The target is a DUF1801 domain-containing protein from Bacteroidota, possibly a single domain of it.

Target sequence: MLEDLNNFYLNKAEPERSVFMALRHIIINFDQEITEAWKYRMPCFCYRGKPFCYLWKDKVSEAPYLLVVKGGQIDHPSLVQGNRAKMKILPIDVAQDIPINEIKEVLTLAKALY

The starting design, a helical minibinder of 73 residues: GAEEILAVVRLMRKARKAGKSVKETRELAKREMPEAFRKLKEVFDVEGEDEGFIEVVIDFSDDEIRQHAEAYQ

Structure prediction before any mutation:
């Protein structure tokens, strides 16, 4: 489990590895009550002991994304629901700077639902 | 394979949409597609009864389910 979590981040080529590490730091530092676990073969960030978001990557577009657990209750232009009933994703364009402010906006809205 | 895993996810989505509880949906999947359900749990590293697993996995897109299944191989 701890080994698998570390391997998720370390077994990626650049620039993807740096992008995922930056996302990890942004999420974990967003709030002191956020913890990280390995769940469903993904990094899982929990707030107050409940799943808050996951990190994953779309294989086709190769874009990293945050899978926001309560995303369906959030109206934000950066969130994409698709066919999901409850969750939304926040895709990250690796060719651009990491959109720290947009990520923090989404996390703030998500946190308010806990 | 990936398609049998997707089939059990679709079964579970249909059951939930029809109003069955999470518990009823899990038992339906175990009864109707036991091998596919077992493989689904292996793909997502789930042991025992995880109360949140069903709700999370049915909310993934078809492409996400396929990608997880393929990455596990």
């Amino acid at each position: 489990m701890l080994e698998d979590l570390n391997n998720f981040y370390l077994n990626k080529a650049e620039p993807e590895r740096s992008v995922f590490m930056a996302l990890r730091h942004i999420i974990i530092n967003f709030d002191q009550e956020i913890t990280e676990a390995w769940k469903y073969r993904m990094p899982c960030f929990c707030y107050r002991g409940k799943p808050f978001c996951y990190l994953w990557k779309d294989k086709v577009s190769e874009a990293p994304y945050l899978l926001v657990v309560k995303g369906g209750q959030i109206d934000h232009p950066s969130l994409v629901q698709g066919n999901r009933a409850k969750m939304k994703i926040l895709p990250i364009d690796v060719a651009q700077d990491i959109p720290i402010n947009e990520i923090k906006e989404v996390l703030t809205l998500a946190k308010a639902l806990y | 394979g990936a398609e049998e895993i997707l089939a059990v996810v679709r079964l579970m989505r249909k059951a939930r949409k029809a109003g069955k509880s999470v518990k009823e949906t899990r038992e339906l999947a175990k009864r109707e597609m036991p091998e596919a359900f077992r493989k689904l749990k292996e793909v997502f590293d789930v042991e025992g009864e995880d109360e949140g697993f069903i709700e999370v996995v049915i909310d993934f897109s078809d492409d996400e389910i396929r990608q997880h299944a393929e990455a596990y191989q």

The site spans several of the target's strands and loops. Its strands present the nonpolar M42, W56 and L67, along with K39, D58 and Y65. Its loops supply Y40, R41, K59 and the stretch from R84 to M87. All structures and binding outcomes here are computational estimates, and none has been measured.

Each design is built from, and compared with, the best one so far, called the working design. Substitutions always refer to the binder.

## Design 1: positions 1 and 50

The first substitutions are G1→S + D50→E. G1 has no steady target contact, while loop residue D50 forms a salt bridge with target K39 and both hydrogen-bonds to and rests against target Y40. The predicted hold is neither tighter nor looser, so the starting design stays.

E50 makes the same contacts, probably because it keeps the carboxylate, and S1 remains uninvolved. Binder F53 and Q67 each lose a hydrogen bond without evident net cost.

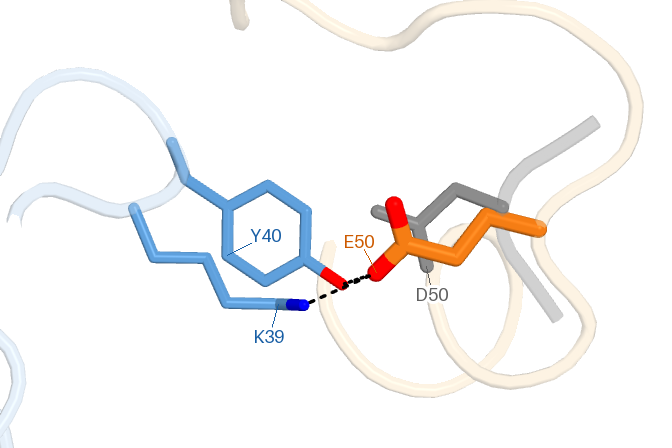
D50→E beside target K39 and Y40, with the old side chain gray, the new one orange and target residues blue. In every panel, a dashed line is a polar contact in that particular model; the text follows the consensus of the predictions, so the two can differ.

## Design 2: positions 50 and 67

D50→F + Q67→W replaces that same aspartate and a helix 5 glutamine that hydrogen-bonds to target D58 and the K59 backbone. With this pair, the complex is expected to be less stable.

W67 lies against target W56, K57 and K59, but F50 makes no lasting contact. The added aromatic packing apparently fails to repay the lost polar bonds.

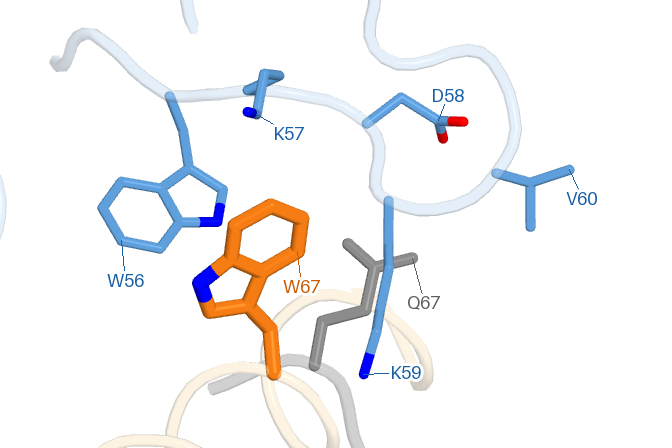
Q67→W near target W56, K57, D58 and K59.

## Design 3: positions 42 and 68

Next comes E42→A + H68→R. E42, in helix 3, bonds through its backbone to target R41, and H68, in helix 5, sits against target M42 and W56. The predicted verdict is worse.

A42 keeps the backbone bond, which needs no particular side chain. R68 retains target W56 and bonds to the Y40 backbone but leaves M42, making lost packing a plausible cause.

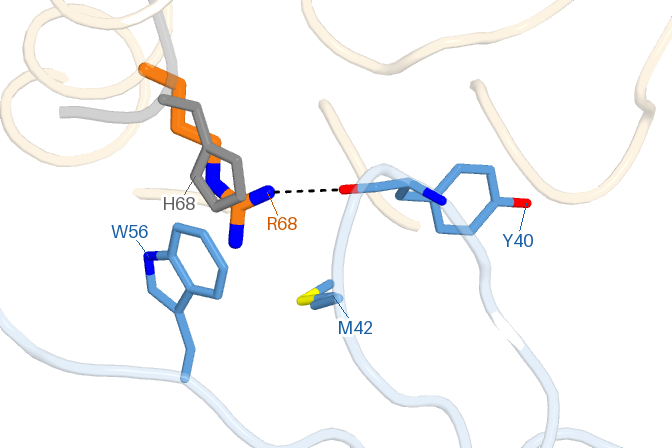
H68→R with target Y40, M42 and W56.

## Design 4: positions 50 and 60

D50→S + F60→T changes the partner of target K39 and Y40, plus a loop phenylalanine nestled against target M42, L67 and M87. Once both are made, the modelled interaction is severely undermined.

No reliable bound arrangement emerges. Losing a charge pair and a large hydrophobic side chain together could explain this, though their shares cannot be separated.

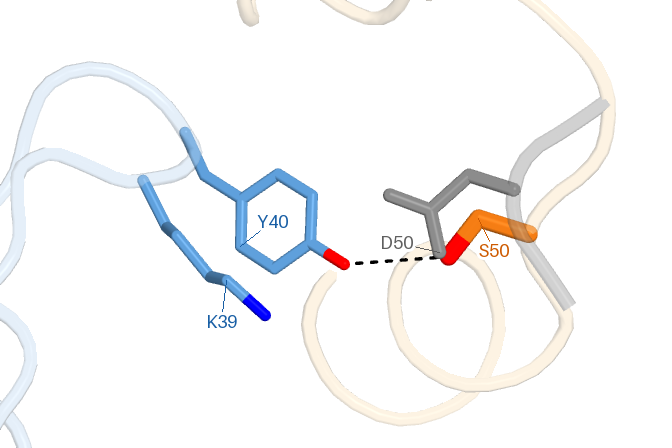
D50→S beside target K39 and Y40.

## Design 5: positions 56 and 59

V56→F + D59→V alters helix 4. V56 touches target Y40, while D59 lies along the target's R84 to M87 loop and hydrogen-bonds to the backbone of A85, K86 and M87. The computed hold is far looser.

The binder cannot be placed with confidence. A carboxylate can accept bonds from several backbone amides and a valine side chain cannot, which may be the cause. F56 might also crowd target Y40.

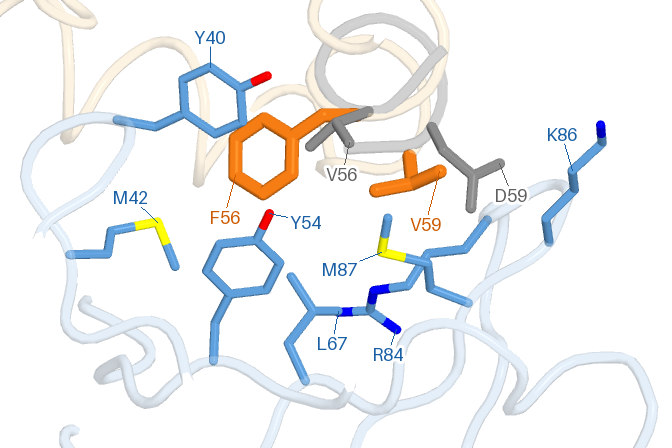
V56→F + D59→V among target Y40, M42, R84, K86 and M87.

## Design 6: positions 45 and 55

In D45→G + E55→D, the old loop aspartate leans on target R41, and the helix 4 glutamate pairs with target K86. If the binder acquires both substitutions, the complex is predicted to be more stable. This becomes the working design.

D55 keeps the salt bridge, G45 only grazes target R41, and binder Q67 loses its bond to target D58. These contacts do not explain the gain. Glycine may let the loop relax, or the shorter acid may pair with less loss of motion.

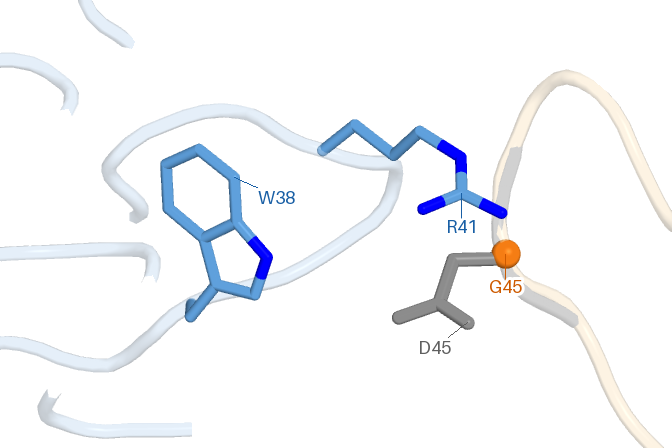
D45→G near target W38 and R41.

## Design 7: positions 45 and 67

G45→E + Q67→E replaces the glycine beside target R41 and the glutamine now bonded to the backbone of target K57 and K59. The prediction comes out worse.

E45 meets target R41 and hydrogen-bonds to W38, but approaches target D4. E67 keeps its contact with target K59 while sitting near D58. Each new acid thus faces another acid, and repulsion probably outweighs the added contacts.

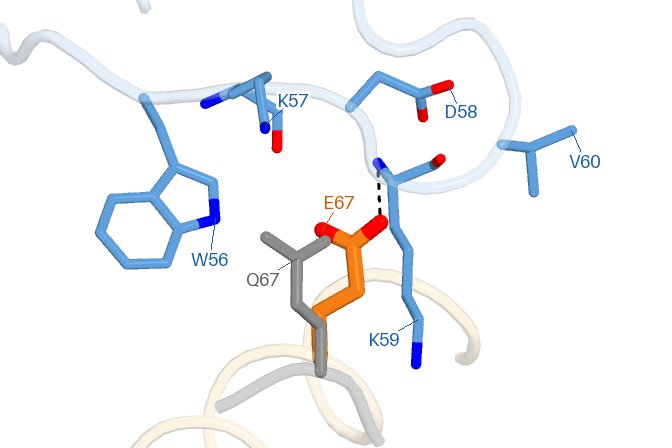
Q67→E alongside target K57, D58 and K59.

## Design 8: positions 45 and 53

G45→E + F53→L combines the same glutamate with a change in helix 4, where F53 contacts target Y40 through packing and a backbone hydrogen bond. With these in place, the predicted interaction is weakened.

L53 preserves both kinds of contact. E45 again lies near target D4, and binder E64 now nears target D58. The repeated setback casts suspicion on E45, although neither design tests it alone.

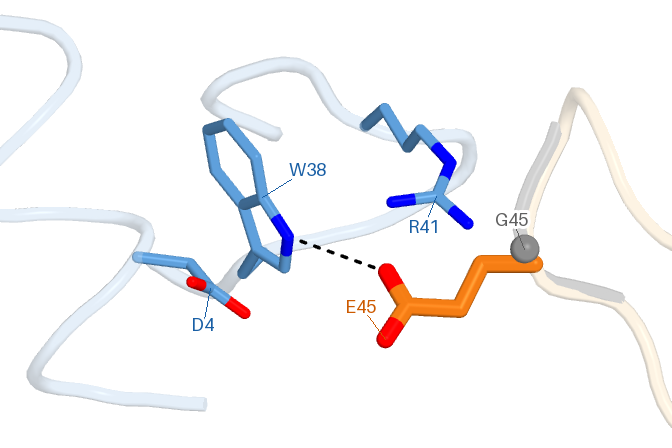
G45→E with target D4, W38 and R41.

## Design 9: positions 45 and 72

G45→W + Y72→W enlarges two neighbours of target R41: the glycine that brushes it and a helix 5 tyrosine that rests on it. The expected effect is a looser hold.

Both tryptophans contact target R41, W45 also reaches target M1, and binder H68 gains a bond to the target's Y40 backbone. Nothing in those contacts accounts for the decline, but the loop may prefer glycine's flexibility.

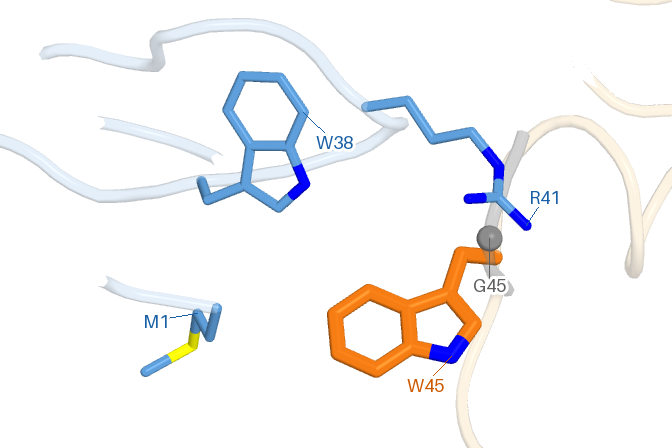
G45→W near target M1, W38 and R41.

## Design 10: positions 59 and 60

D59→H + F60→M exchanges the aspartate bonded to the target's A85 to M87 backbone and the ring lying on target M42 and L67. The resulting complex is predicted to be much less stable.

There is no dependable pose to inspect. Methionine remains hydrophobic, whereas histidine is unlikely to reproduce the carboxylate's bonds, so position 59 is the likelier cause.

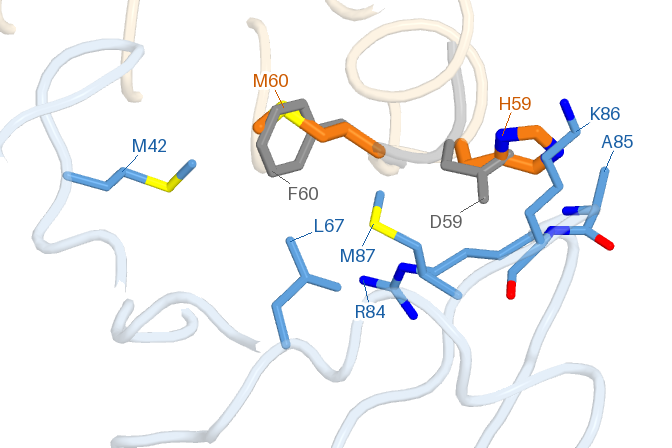
D59→H + F60→M laid onto the working design's pose, by target M42, L67 and R84 to M87.

## Design 11: positions 42 and 44

E42→A + F44→A trims helix 3, where the E42 backbone bonds to target R41 and F44 presses against target Y40. The computed result is far worse.

The prediction settles on no trustworthy complex. Since A42 keeps its backbone bond in design 3, removing the ring beside target Y40 seems the more damaging change.

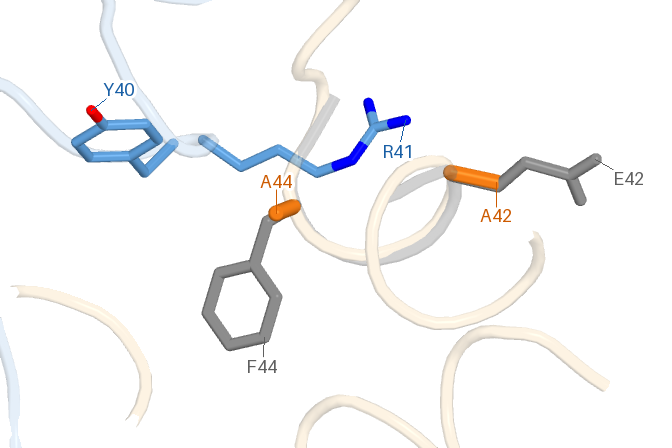
E42→A + F44→A overlaid on the working design's pose, beside target Y40 and R41.

## Design 12: positions 44 and 64

F44→Y + E64→Q adds a hydroxyl to that ring and neutralizes a helix 5 glutamate, which forms a salt bridge with target R84 and a hydrogen bond with Y65. Once they are made, the modelled interaction is strengthened, and both pass into the working design.

Y44 stays on target Y40. Q64 gives up the salt bridge, keeps the bond to target Y65 and gains contact with W56, while binder D63 engages target K59 despite nearing D58. A neutral residue at position 64 may better suit this largely nonpolar patch.

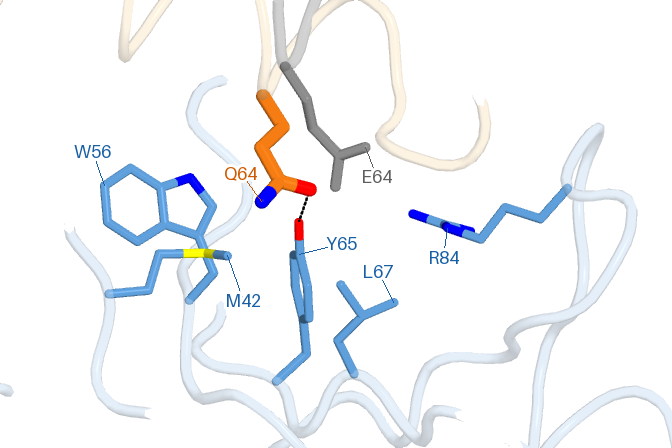
E64→Q among target W56, Y65 and R84.

## Design 13: positions 44 and 64 again

Y44→F + Q64→L restores the phenylalanine at target Y40 and replaces the glutamine touching target W56 and Y65. The predicted hold is tighter, making this the working design.

L64 drops the hydrogen bond and fits against target M42 and W56. F44 still meets target Y40, now joined by binder F60. Because position 44 has reverted, the gain over design 6 belongs to E64→L, probably through burial of nonpolar surface.

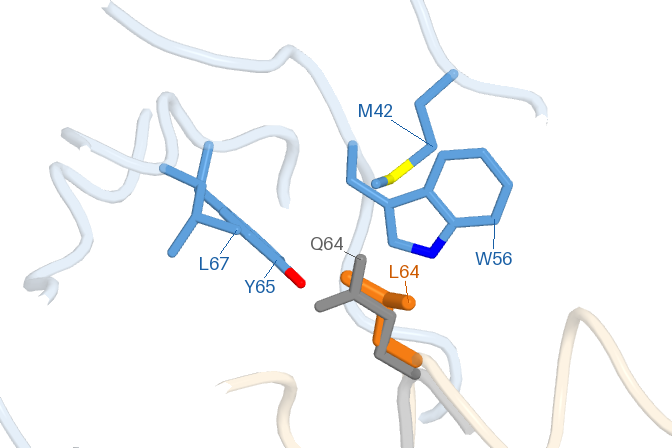
Q64→L with target M42, W56, Y65 and L67.

## Design 14: positions 59 and 64

D59→W + L64→M changes the aspartate bonded to the target's loop backbone and the leucine on target M42 and W56. Given these substitutions, a less stable complex is expected, so design 13 remains the working design.

M64 additionally reaches target Y65 and L67. W59 touches target A85 and K86 without the backbone bonds, and binder D55 loses its salt bridge to target K86. Broader packing apparently cannot replace this polar network.

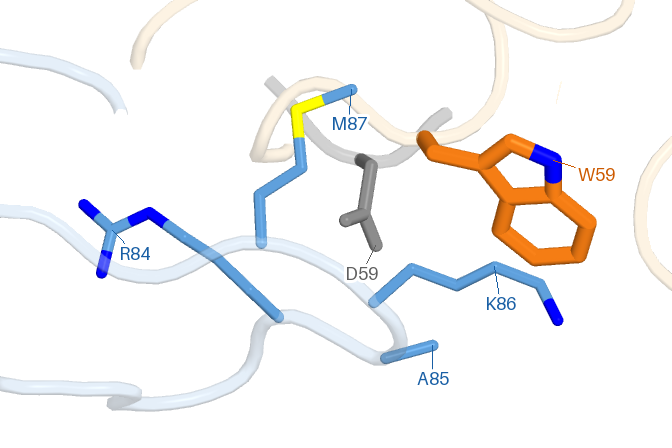
D59→W beside target R84, A85, K86 and M87.

## Design 15: positions 44 and 59

F44→D + D59→I puts an acid where a ring meets target Y40, and a hydrocarbon where an acid bonds to the target's A85 to M87 backbone. The predicted call is much worse.

No convincing placement is found. Each substitution probably removes the chemistry its position needs, consistent with the earlier designs that lose the ring or the aspartate.

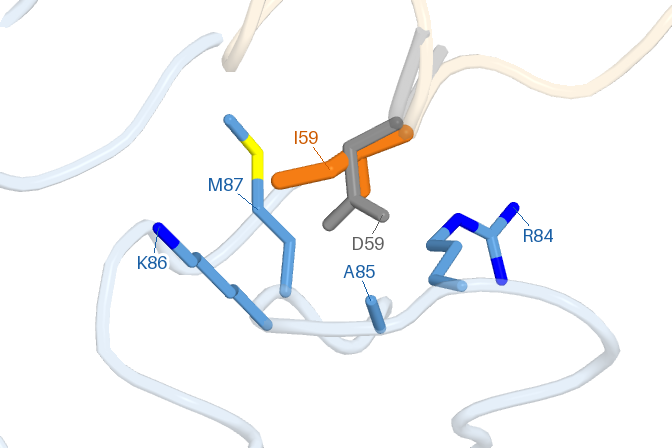
D59→I superimposed on the working design's pose, near target R84 to M87.

## Design 16: positions 43 and 68

V43→N + H68→W alters a helix 3 valine whose backbone bonds to target R41, and the histidine that contacts target M42 and W56 and bonds to the Y40 backbone. With both made, the computed interaction is greatly weakened.

N43 retains its backbone bond. W68 touches target R41 and W56 but loses M42 and the Y40 bond, while binder Q67 lets go of target W56 and K57. The larger ring may displace helix 5, though N43 could also contribute.

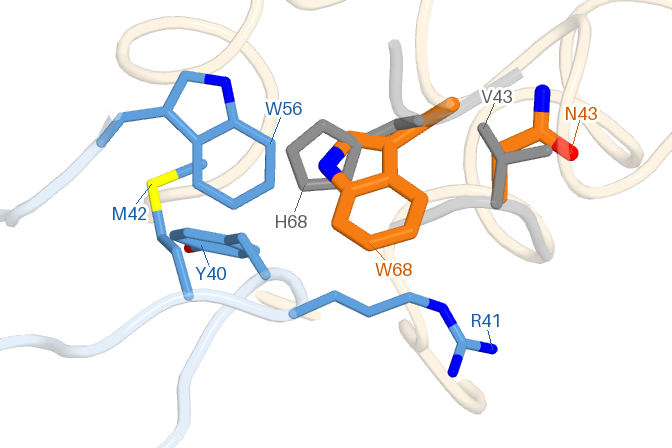
V43→N + H68→W among target Y40, R41, M42 and W56.

## What the target wants

Design 13 is the best overall. It carries D45→G + E55→D + E64→L and is predicted to bind far better than the start, with a confidently modelled interface.

Final sequence: GAEEILAVVRLMRKARKAGKSVKETRELAKREMPEAFRKLKEVFGVEGEDEGFIDVVIDFSDDLIRQHAEAYQ

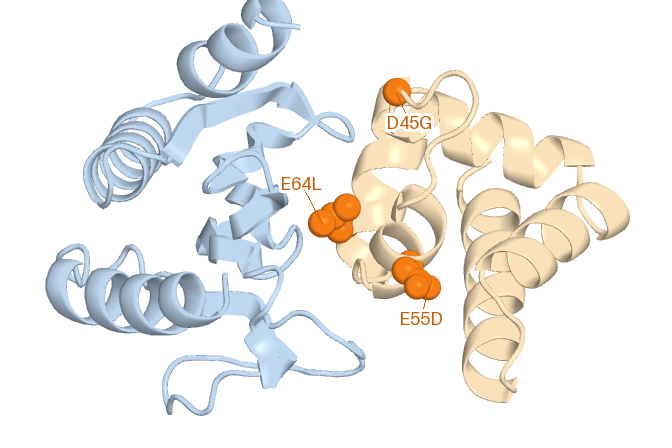
The whole final complex, with the target pale blue, the binder pale orange and side chains that differ from the start as orange spheres.

The predictions favor a binder that surrounds target Y40 with an aromatic residue at 44, supported by V46, F53, V56 and F60, and with a hydrogen-bonding acid at 50. At the target's R84 to M87 loop, they favor aspartate at binder position 59 to engage the backbone and an acid at 55 to pair with target K86. Over target M42 and W56, they prefer leucine at 64 and histidine at 68, with binder F60 extending the packing to target L67. Glycine at 45 and aspartate at 55 are favored as a pair.

The predictions argue against replacing binder D59, stripping the rings from 44 or 60, enlarging 45 or 68, and introducing acids at 45 or 67, near target D4 and D58. These warnings come from paired substitutions, so they are less certain for any single position than the preference for leucine over glutamate at 64.